# Mutating an antibody Fv against an archaeal YjbQ family protein

The target was a YjbQ family protein from Archaea: MNYYEEINLSTAGEVDIIDITGMVQSVVDRSGIKNGLALVFVIGSTGAITTIEYEPGLKKDLPAALERLFPKNINYEHEKTWHDGNGHSHIRASFLKPDLCVPIVGGNLILGTWQQIVFVELDVRRRHRRIAVQIVGD

The starting design was an antibody Fv: VH: EVQLVESGGGLVQPGGSLRLSCAASGFTFSDFNMHWVRQAPGKGLEWVARINLLQGNTRYADSVKGRFTISADTSKNTAYLQMNSLRAEDTAVYYCSRNKPGEEYVLAVWGQGTLVTVSS VL: DIQMTQSPSSLSASVGDRVTITCRASQDIFIDLAWYQQKPGKAPKLLIYSEDYLQSGVPSRFSGSRSGTDFTLTISSLQPEDFATYYCQQTFDYPLTFGQGTKVEIK

Here is the predicted structure of the unmutated complex.
């Protein structure tokens, strides 16, 4: 059995981290699927889906780590073609990845107590984002 | 310089056909969507059709579906609108427009338009 | 389909006036709204996208704002070159749809 639904978000821009755990669980609930897999996928090249403990310290630490690994203020070849100032956004999104797959057992997403599904806005401006949730199971 | 130049407008009788062209220059053609938007005399803007220039997939307004075909020739950097079974209500200035980079639905570059008059 | 209802249909104003134009969407479109300016005999020109982001080369007297599904274009101090027709467009989904336009005329 397959179920598909999209979550729509308004983001505050770079590097907004939004806890979407409750929204994804609500899609699972509406699907009626009790056991299976949930694929969570951002439709866009400058957003990412991952897990984090959703607490103030780590919400600062993740952007800081991204700046150390993929600095905003260096030259990216992307800028030579597109001139949109977001080469770092694309690279960061590629490394964090656009997706997760999370098990469903007894109608619940199988997550640790301190593990939240988050959307990470990596683009430089506020955006409307579409997040696909595809569920397969019984 | 990014430019779009429409051509092919004119006077045509109801039931007739016409093909509009949109010649593009100053950008990598296949990186964008191309749109047609029309404006009847003294009226507002109406979106007509879109083609993804890389993948070739298309979308149409309900008012033109089945009668109009959007297409492109990437070797000529040109998009087309084939208009069949024309009606008086298709009378308008037809603009081609290219989306803004990273903004599929935002129409950042416009041609000067070409007038299509459908009249007996 | 998403309906865009624009008001007023026309207004008269003087140079230096603050002008506001409103556009309402028939459903939630988040921030997915663009504003265009069109002068007689000319193609539309993009002013604002994603509610409040100014297109390159557009003067800072133009601004956008939102309250729910109500969007506003503001011209803080009207200039002679601003007398034109203004259109909103939802940038949320196909079919792309426009407001009916607002003509800004000299008083």
């Amino acid at each position: 059995m397959n179920y598909y639904e999209e979550i729509n978000l308004s983001t505050a821009g770079e590097v907004d981290i939004i806890d979407i755990t409750g929204m994804v669980q609500s899609v699972v609930d509406r699907s009626g699927i009790k056991n299976g897999l949930a694929l969570v996928f951002v439709i866009g090249s400058t957003g990412a889906i991952t897990t984090i403990e959703y607490e103030p310290g780590l919400k600062k630490d993740l952007p800081a780590a991204l700046e150390r690994l993929f600095p905003k203020n260096i030259n990216y070849e992307h800028e030579k073609t597109w001139h949109d100032g977001n080469g770092h956004s694309h690279i960061r999104a590629s490394f964090l990845k656009p997706d997760l797959c999370v098990p469903i057992v007894g109608g619940n997403l199988i997550l640790g107590t301190w593990q939240q599904i988050v959307f990470v806005e990596l683009d430089v401006r506020r955006r409307h984002r579409r997040i696909a949730v595809q569920i397969v199971g019984d | 310089e990014v430019q779009l130049v429409e051509s092919g407008g004119g006077l045509v009788q109801p039931g007739g056909s016409l093909r509009l062209s949109c010649a593009a220059s100053g950008f990598t053609f296949s990186d964008f969507n191309m749109h047609w938007v029309r404006q009847a005399p003294g009226k507002g803007l109406e979106w007509v059709a879109r083609i993804n220039l890389l993948q070739g997939n298309t979308r149409y307004a309900d008012s033109v579906k089945g009668r109009f075909t959007i297409s492109a020739d990437t070797s000529k950097n040109t998009a087309y609108l084939q208009m069949n079974s024309l009606r008086a209500e298709d009378t308008a200035v037809y603009y081609c427009s290219r989306n803004k980079p990273g903004e599929e639905y935002v129409l950042a570059v416009w041609g000067q338009g070409t007038l299509v008059t459908v009249s007996s | 389909d998403i309906q865009m209802t624009q008001s007023p249909s026309s207004l008269s104003a003087s140079v230096g006036d603050r002008v506001t134009i409103t556009c309402r969407a028939s459903q939630d479109i988040f921030i997915d709204l663009a504003w265009y300016q069109q002068k007689p005999g000319k193609a539309p020109k993009l002013l604002i996208y994603s509610e409040d982001y100014l297109q390159s080369g557009v003067p800072s007297r133009f601004s956008g704002s939102r309250s729910g599904t109500d969007f506003t274009l503001t011209i803080s101090s009207l200039q002679p070159e601003d007398f034109a027709t203004y259109y909103c467009q939802q940038t949320f989904d196909y079919p792309l749809t426009f407001g009916q336009g607002t003509k800004v005329e000299i008083k």

Residues are numbered sequentially along each chain, not by an antibody scheme. Binder residues carry a VH or VL label, and all others belong to the target. Nothing was measured in the laboratory, so every structure and binding effect here is a computational prediction.

The site combined a basic stretch, running from loop residues R125 and R126 into strand residues R127, H128 and R130, with N8 on another strand and W82 on a helix. At the start, VL covered most of the basic stretch with acidic and hydrophobic side chains. VH E103 formed a salt bridge with R125, while VH D31, VH F32 and VH P101 gathered around W82.

## Trial 1: VH P101S and VL Y53W

Together, VH P101S and VL Y53W were predicted to diminish binding, so the starting design stayed. The proline had rested against W82, while the tyrosine lay along R125 and R126 and hydrogen-bonded to the R126 backbone. Serine offers less nonpolar surface and tryptophan needs more room, but the variant could not be placed reliably enough to check either explanation.

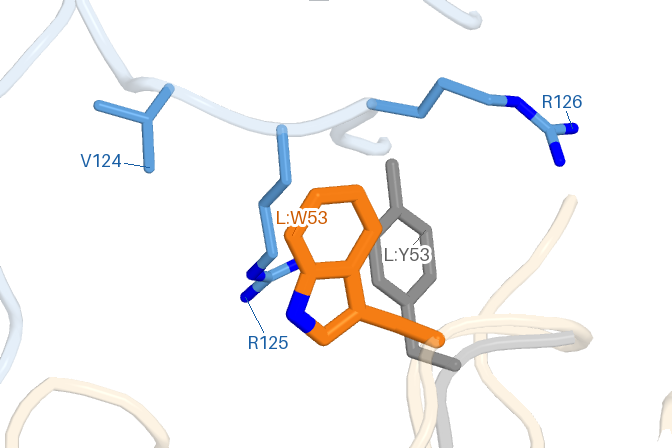
VL Y53W beside target V124, R125 and R126, with the old side chain in gray, the new one in orange and target residues in blue. These views use one predicted model apiece and draw its polar contacts as dashes; only those that persist from model to model count as bonds in the text.

## Trial 2: VH G102H, VL D32Y and VL Y53D

With VH G102H, VL D32Y and VL Y53D, predicted affinity was far lower, and all three were dropped. The glycine had only grazed R127, but VL D32 had hydrogen-bonded to H128 and VL Y53 had covered R125 and R126. No dependable binding geometry emerged, so disruption of those VL contacts was only a plausible cause.

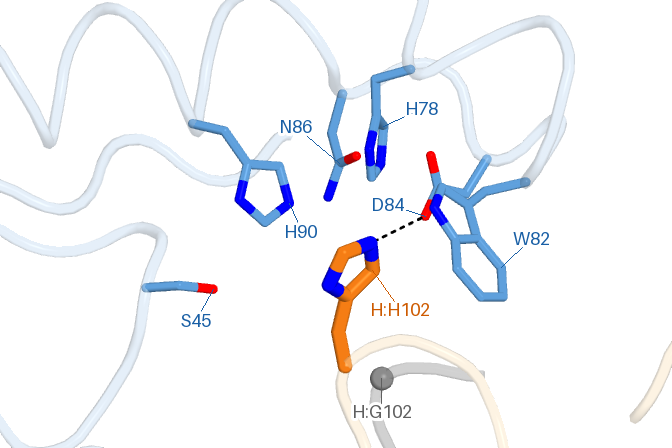
VH G102H among target S45, H78, W82, D84, N86 and H90.

## Trial 3: VL I31L

VL I31L left predicted affinity essentially unchanged and was not kept. In CDR-L1, isoleucine had leaned on R126 and R127, and leucine preserved those contacts while also reaching H128. Either aliphatic shape apparently served, and the added contact brought no clear benefit.

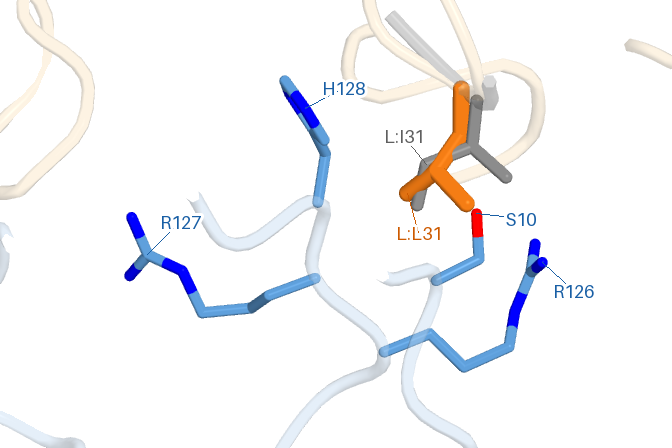
VL I31L with target S10, R126, R127 and H128.

## Trial 4: VL D32N, VL Y49D and VL Y53F

The combination of VL D32N, VL Y49D and VL Y53F was predicted to diminish binding sharply and was discarded. It neutralized the aspartate bonded to H128, replaced a framework tyrosine that brushed R125, and removed the hydroxyl from the ring beside R125 and R126. The modelled complex was too uncertain to show new contacts, and no single mutation could be blamed.

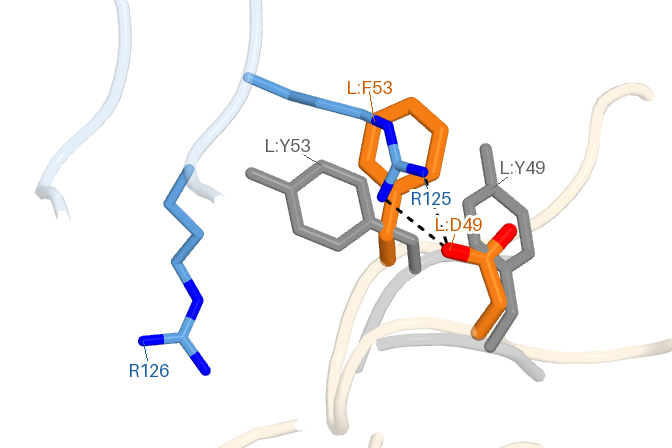
VL Y53F and VL Y49D near target R125 and R126.

## Trial 5: VL D52E

VL D52E was predicted to boost binding and gave the best design so far. Both aspartate and glutamate formed a salt bridge from CDR-L2 to R126, so the extra methylene may have let the carboxylate meet the arginine at a better distance or angle. VL R66 also ended up near R126, a potentially repulsive pairing that did not cancel the gain.

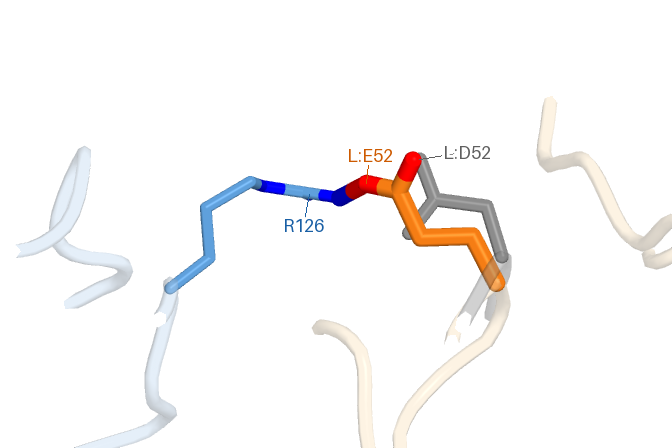
VL D52E and target R126.

## Trial 6: VL F30H, VL D32R and VL F92K

Predicted affinity fell far below that of the best design so far with VL F30H, VL D32R and VL F92K, and none was retained. The original residues had all contacted H128, with VL F30 also touching N8. Arginine and lysine would probably be repelled by such a basic surface, although the variant had no trustworthy placement to confirm this.

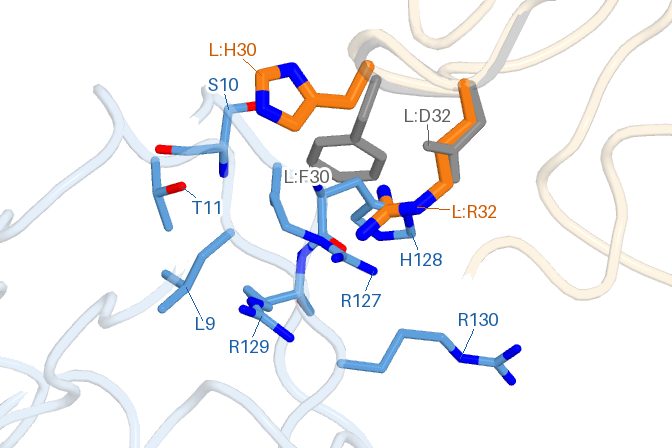
VL F30H and VL D32R, overlaid on the earlier design's pose, near target S10, R127, H128 and R130.

## Trial 7: VH Y105M and VL F92V

Pairing VH Y105M with VL F92V gave much lower predicted affinity, and the pair was set aside. In the best design so far, the tyrosine hydrogen-bonded to R130 and the phenylalanine lay against H128. Methionine lacks the hydroxyl and valine has much less reach than a phenyl ring. Either loss could have mattered, but the variant's own contacts remained unresolved.

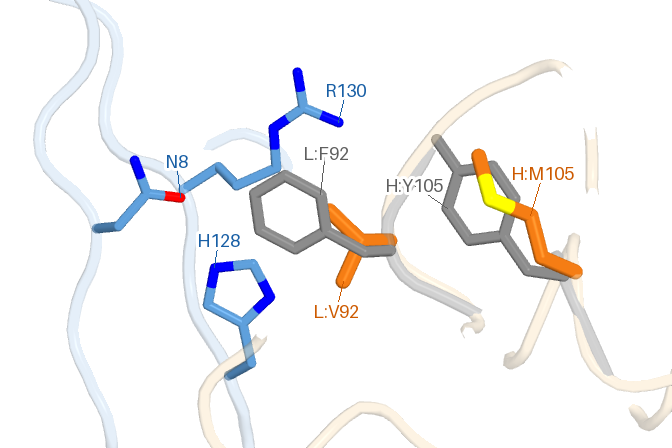
VL F92V and VH Y105M, superimposed on the earlier design's pose, with target N8, H128 and R130.

## Trial 8: VH D31Y and VH P101Y

Predicted affinity was higher with VH D31Y and VH P101Y, which joined VL D52E in the best design so far. Both positions kept their contact with W82, and VH Y101 extended from CDR-H3 to H78 as well. The tyrosines probably covered this aromatic, helical patch more fully than aspartate and proline had, though their contributions were not separated.

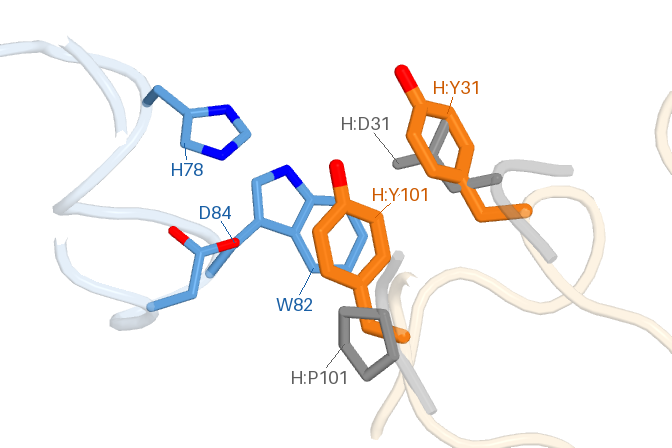
VH P101Y and VH D31Y with target H78, W82 and D84.

## Trial 9: VL D32E and VL Y53H

VL D32E with VL Y53H was predicted to diminish binding greatly, so neither went forward. Glutamate kept both the hydrogen bond and the close fit that aspartate had with H128. Histidine still met R125 but lost the tyrosine's contacts with R126. That made the smaller, more polar ring the more visible suspect, without excluding a cost from the longer acid.

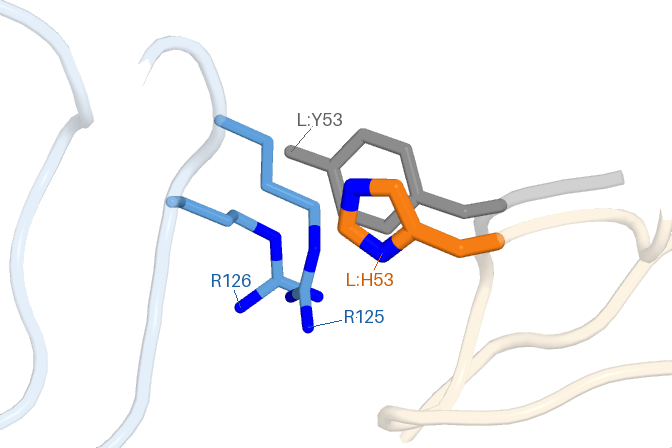
VL Y53H beside target R125 and R126.

## Trial 10: VH Y105F

VH Y105F made no appreciable difference to predicted affinity, and the tyrosine stayed. By this stage it only skimmed R130, and phenylalanine made no consistent contact with the target. The hydroxyl therefore seemed to contribute little in this background, despite its earlier hydrogen bond.

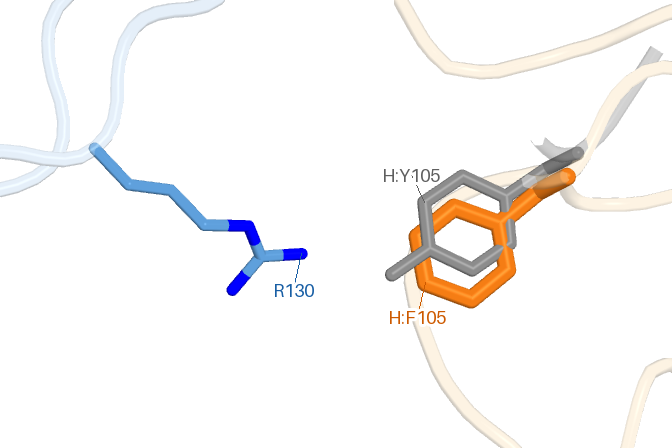
VH Y105F and target R130.

## Trial 11: VH F32Y, VH G102E and VL Y53F

The set of VH F32Y, VH G102E and VL Y53F was predicted to boost binding, and all three entered the best design so far. Where glycine had made only glancing contact with R127, VH E102 hydrogen-bonded to S45 and H90. VH Y32 remained against W82, and VL F53 still lay along R125 and R126, though without the backbone hydrogen bond.

The glutamate's new bonds offered an attractive explanation, but that mutation was never tested alone. VL Y53F had also appeared in trial 4, which suggested that the loss there involved the mutations accompanying it.

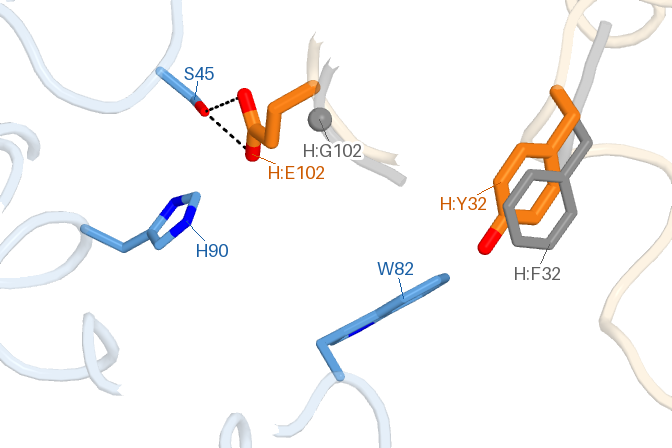
VH G102E and VH F32Y with target S45, W82 and H90.

## Trial 12: VH E103Y and VL F92E

After VH E103Y and VL F92E, predicted affinity was far lower, and both were rejected. VH E103 had formed the salt bridge with R125, while VL F92 had contacted H128 and hydrogen-bonded through its backbone to R130. The variant did not settle into a credible arrangement on the target. Giving up both a charge pair and an aromatic contact was a likely reason.

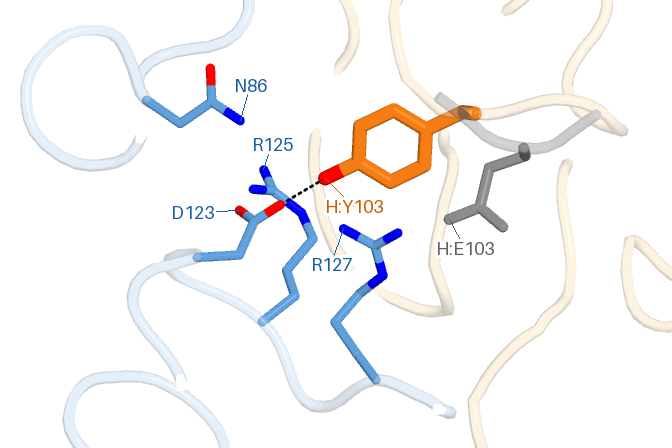
VH E103Y among target N86, D123, R125 and R127.

## Trial 13: VL F92M

On its own, VL F92M was predicted to diminish binding, so phenylalanine remained. Methionine still touched H128, but the backbone hydrogen bond to R130 disappeared. Farther away, VH E102 lost its bond to S45 and VL Y49 lost contact with R125. Because methionine has the same backbone groups, the rigid ring may have helped seat CDR-L3 and, through it, the rest of the Fv.

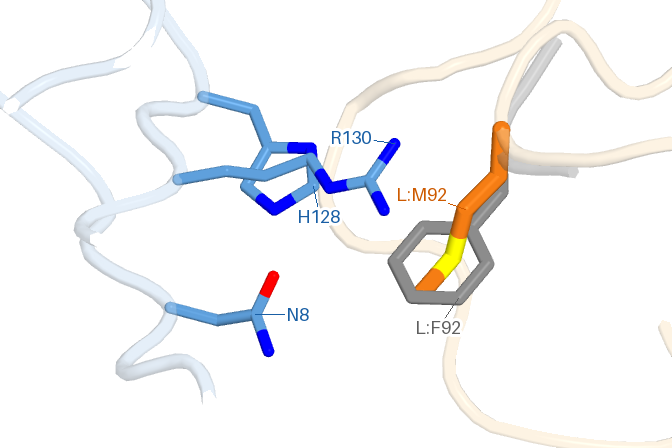
VL F92M with target N8, H128 and R130.

## Trial 14: VH Y32F, VL F30L and VL I31L

The reversion VH Y32F, combined with VL F30L and VL I31L, lowered predicted affinity and was not adopted. VH F32 kept its contact with W82, and the leucines kept their predecessors' partners, with VL L30 adding L9 and VL L31 adding H128. VH E102 exchanged its hydrogen bond to S45 for one to N86, and VH E103 gained a salt bridge with R127.

These contacts did not readily explain the decline. VL I31L had been neutral in trial 3, which pointed tentatively to the other mutations.

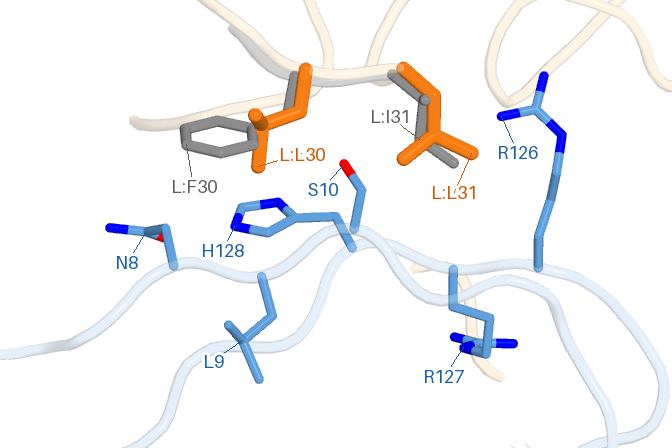
VL I31L and VL F30L near target N8, L9, S10, R126, R127 and H128.

## Trial 15: VL E51A

The single mutation VL E51A was predicted to diminish binding severely, and the glutamate was kept. Its salt bridge with R126 vanished, alanine found no lasting contact in its place, and VL I31 also lost touch with R126. The neighbouring VL E52 evidently could not compensate, perhaps because VL E51 both balanced the arginine's charge and held it in position.

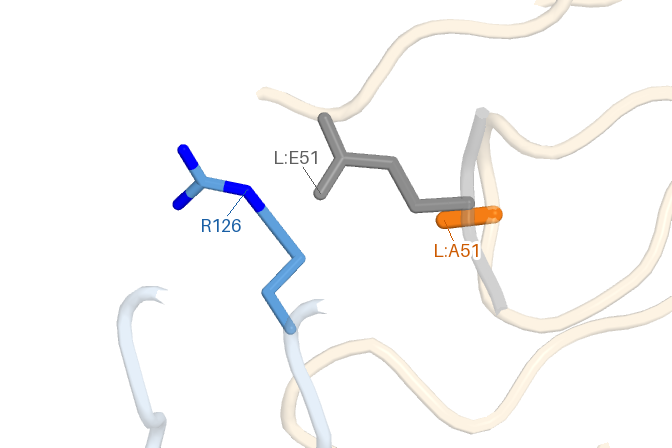
VL E51A and target R126.

## Trial 16: VL F30Y and VL F53S

Predicted affinity was much lower with VL F30Y and VL F53S, leaving the best design so far unchanged. The tyrosine preserved the contacts with N8 and H128, whereas serine no longer engaged R125 or R126. Elsewhere, VH E103 gained a salt bridge with R127 and VH E102 lost its bond to S45. Removing the ring from the arginines was the likelier cause, although it was not isolated.

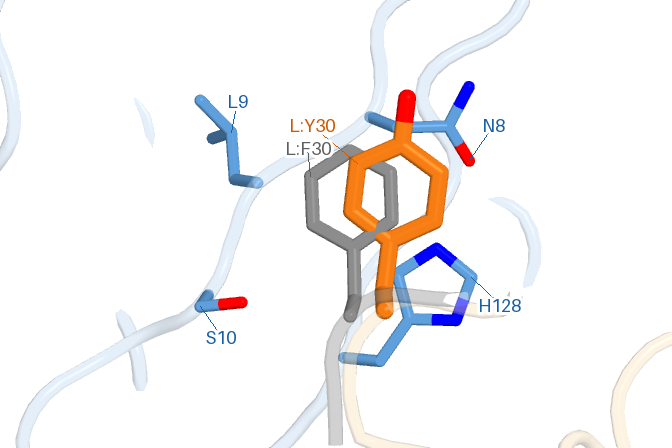
VL F30Y beside target N8, L9, S10 and H128.

## The final design

The best design overall came from trial 11: VH: EVQLVESGGGLVQPGGSLRLSCAASGFTFSYYNMHWVRQAPGKGLEWVARINLLQGNTRYADSVKGRFTISADTSKNTAYLQMNSLRAEDTAVYYCSRNKYEEEYVLAVWGQGTLVTVSS VL: DIQMTQSPSSLSASVGDRVTITCRASQDIFIDLAWYQQKPGKAPKLLIYSEEFLQSGVPSRFSGSRSGTDFTLTISSLQPEDFATYYCQQTFDYPLTFGQGTKVEIK

It carried VH D31Y, VH F32Y, VH P101Y, VH G102E, VL D52E and VL Y53F. Its predicted affinity was far higher than that of the starting design, and its interface was modelled with confidence.

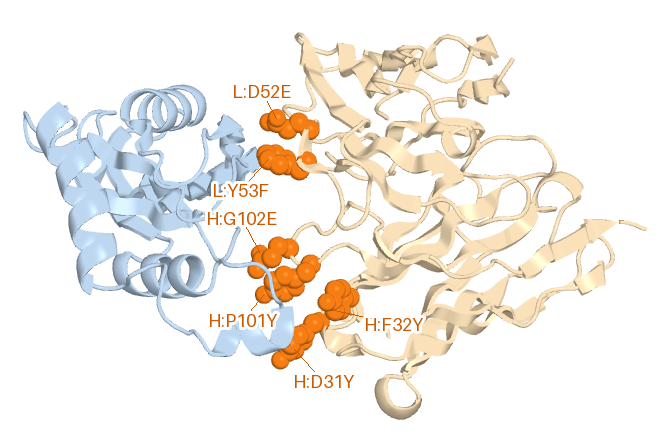
The whole final complex, with the target in pale blue, the binder in pale orange and side chains that differ from the start as orange spheres.

## What this target wants from a binder

Along the arginine stretch, the predictions favored acids supported by hydrophobic side chains. VL E51 and VL E52 paired with R126, each backed by a single-mutation trial, and VH E103 paired with R125. Beside them, VL position 53 did best with phenylalanine or tyrosine, VL position 31 accepted isoleucine or leucine, and framework VL Y49 lay against R125.

Around H128, the favored arrangement was the short acid VL D32 with the rings of VL F30 and VL F92, the last of which even methionine could not fully replace. At the helical patch, the predictions favored tyrosines at VH positions 31, 32 and 101 around W82, with VH E102 reaching S45 and H90. Those VH gains came in groups, so their individual worth remained uncertain.

The predictions argued against removing the acids that faced the arginines, bringing positive charge near H128, or swapping the rings at VL positions 53 and 92 for small or charged side chains, although much of that evidence came from combined mutations. Extra contacts alone did not guarantee higher predicted affinity.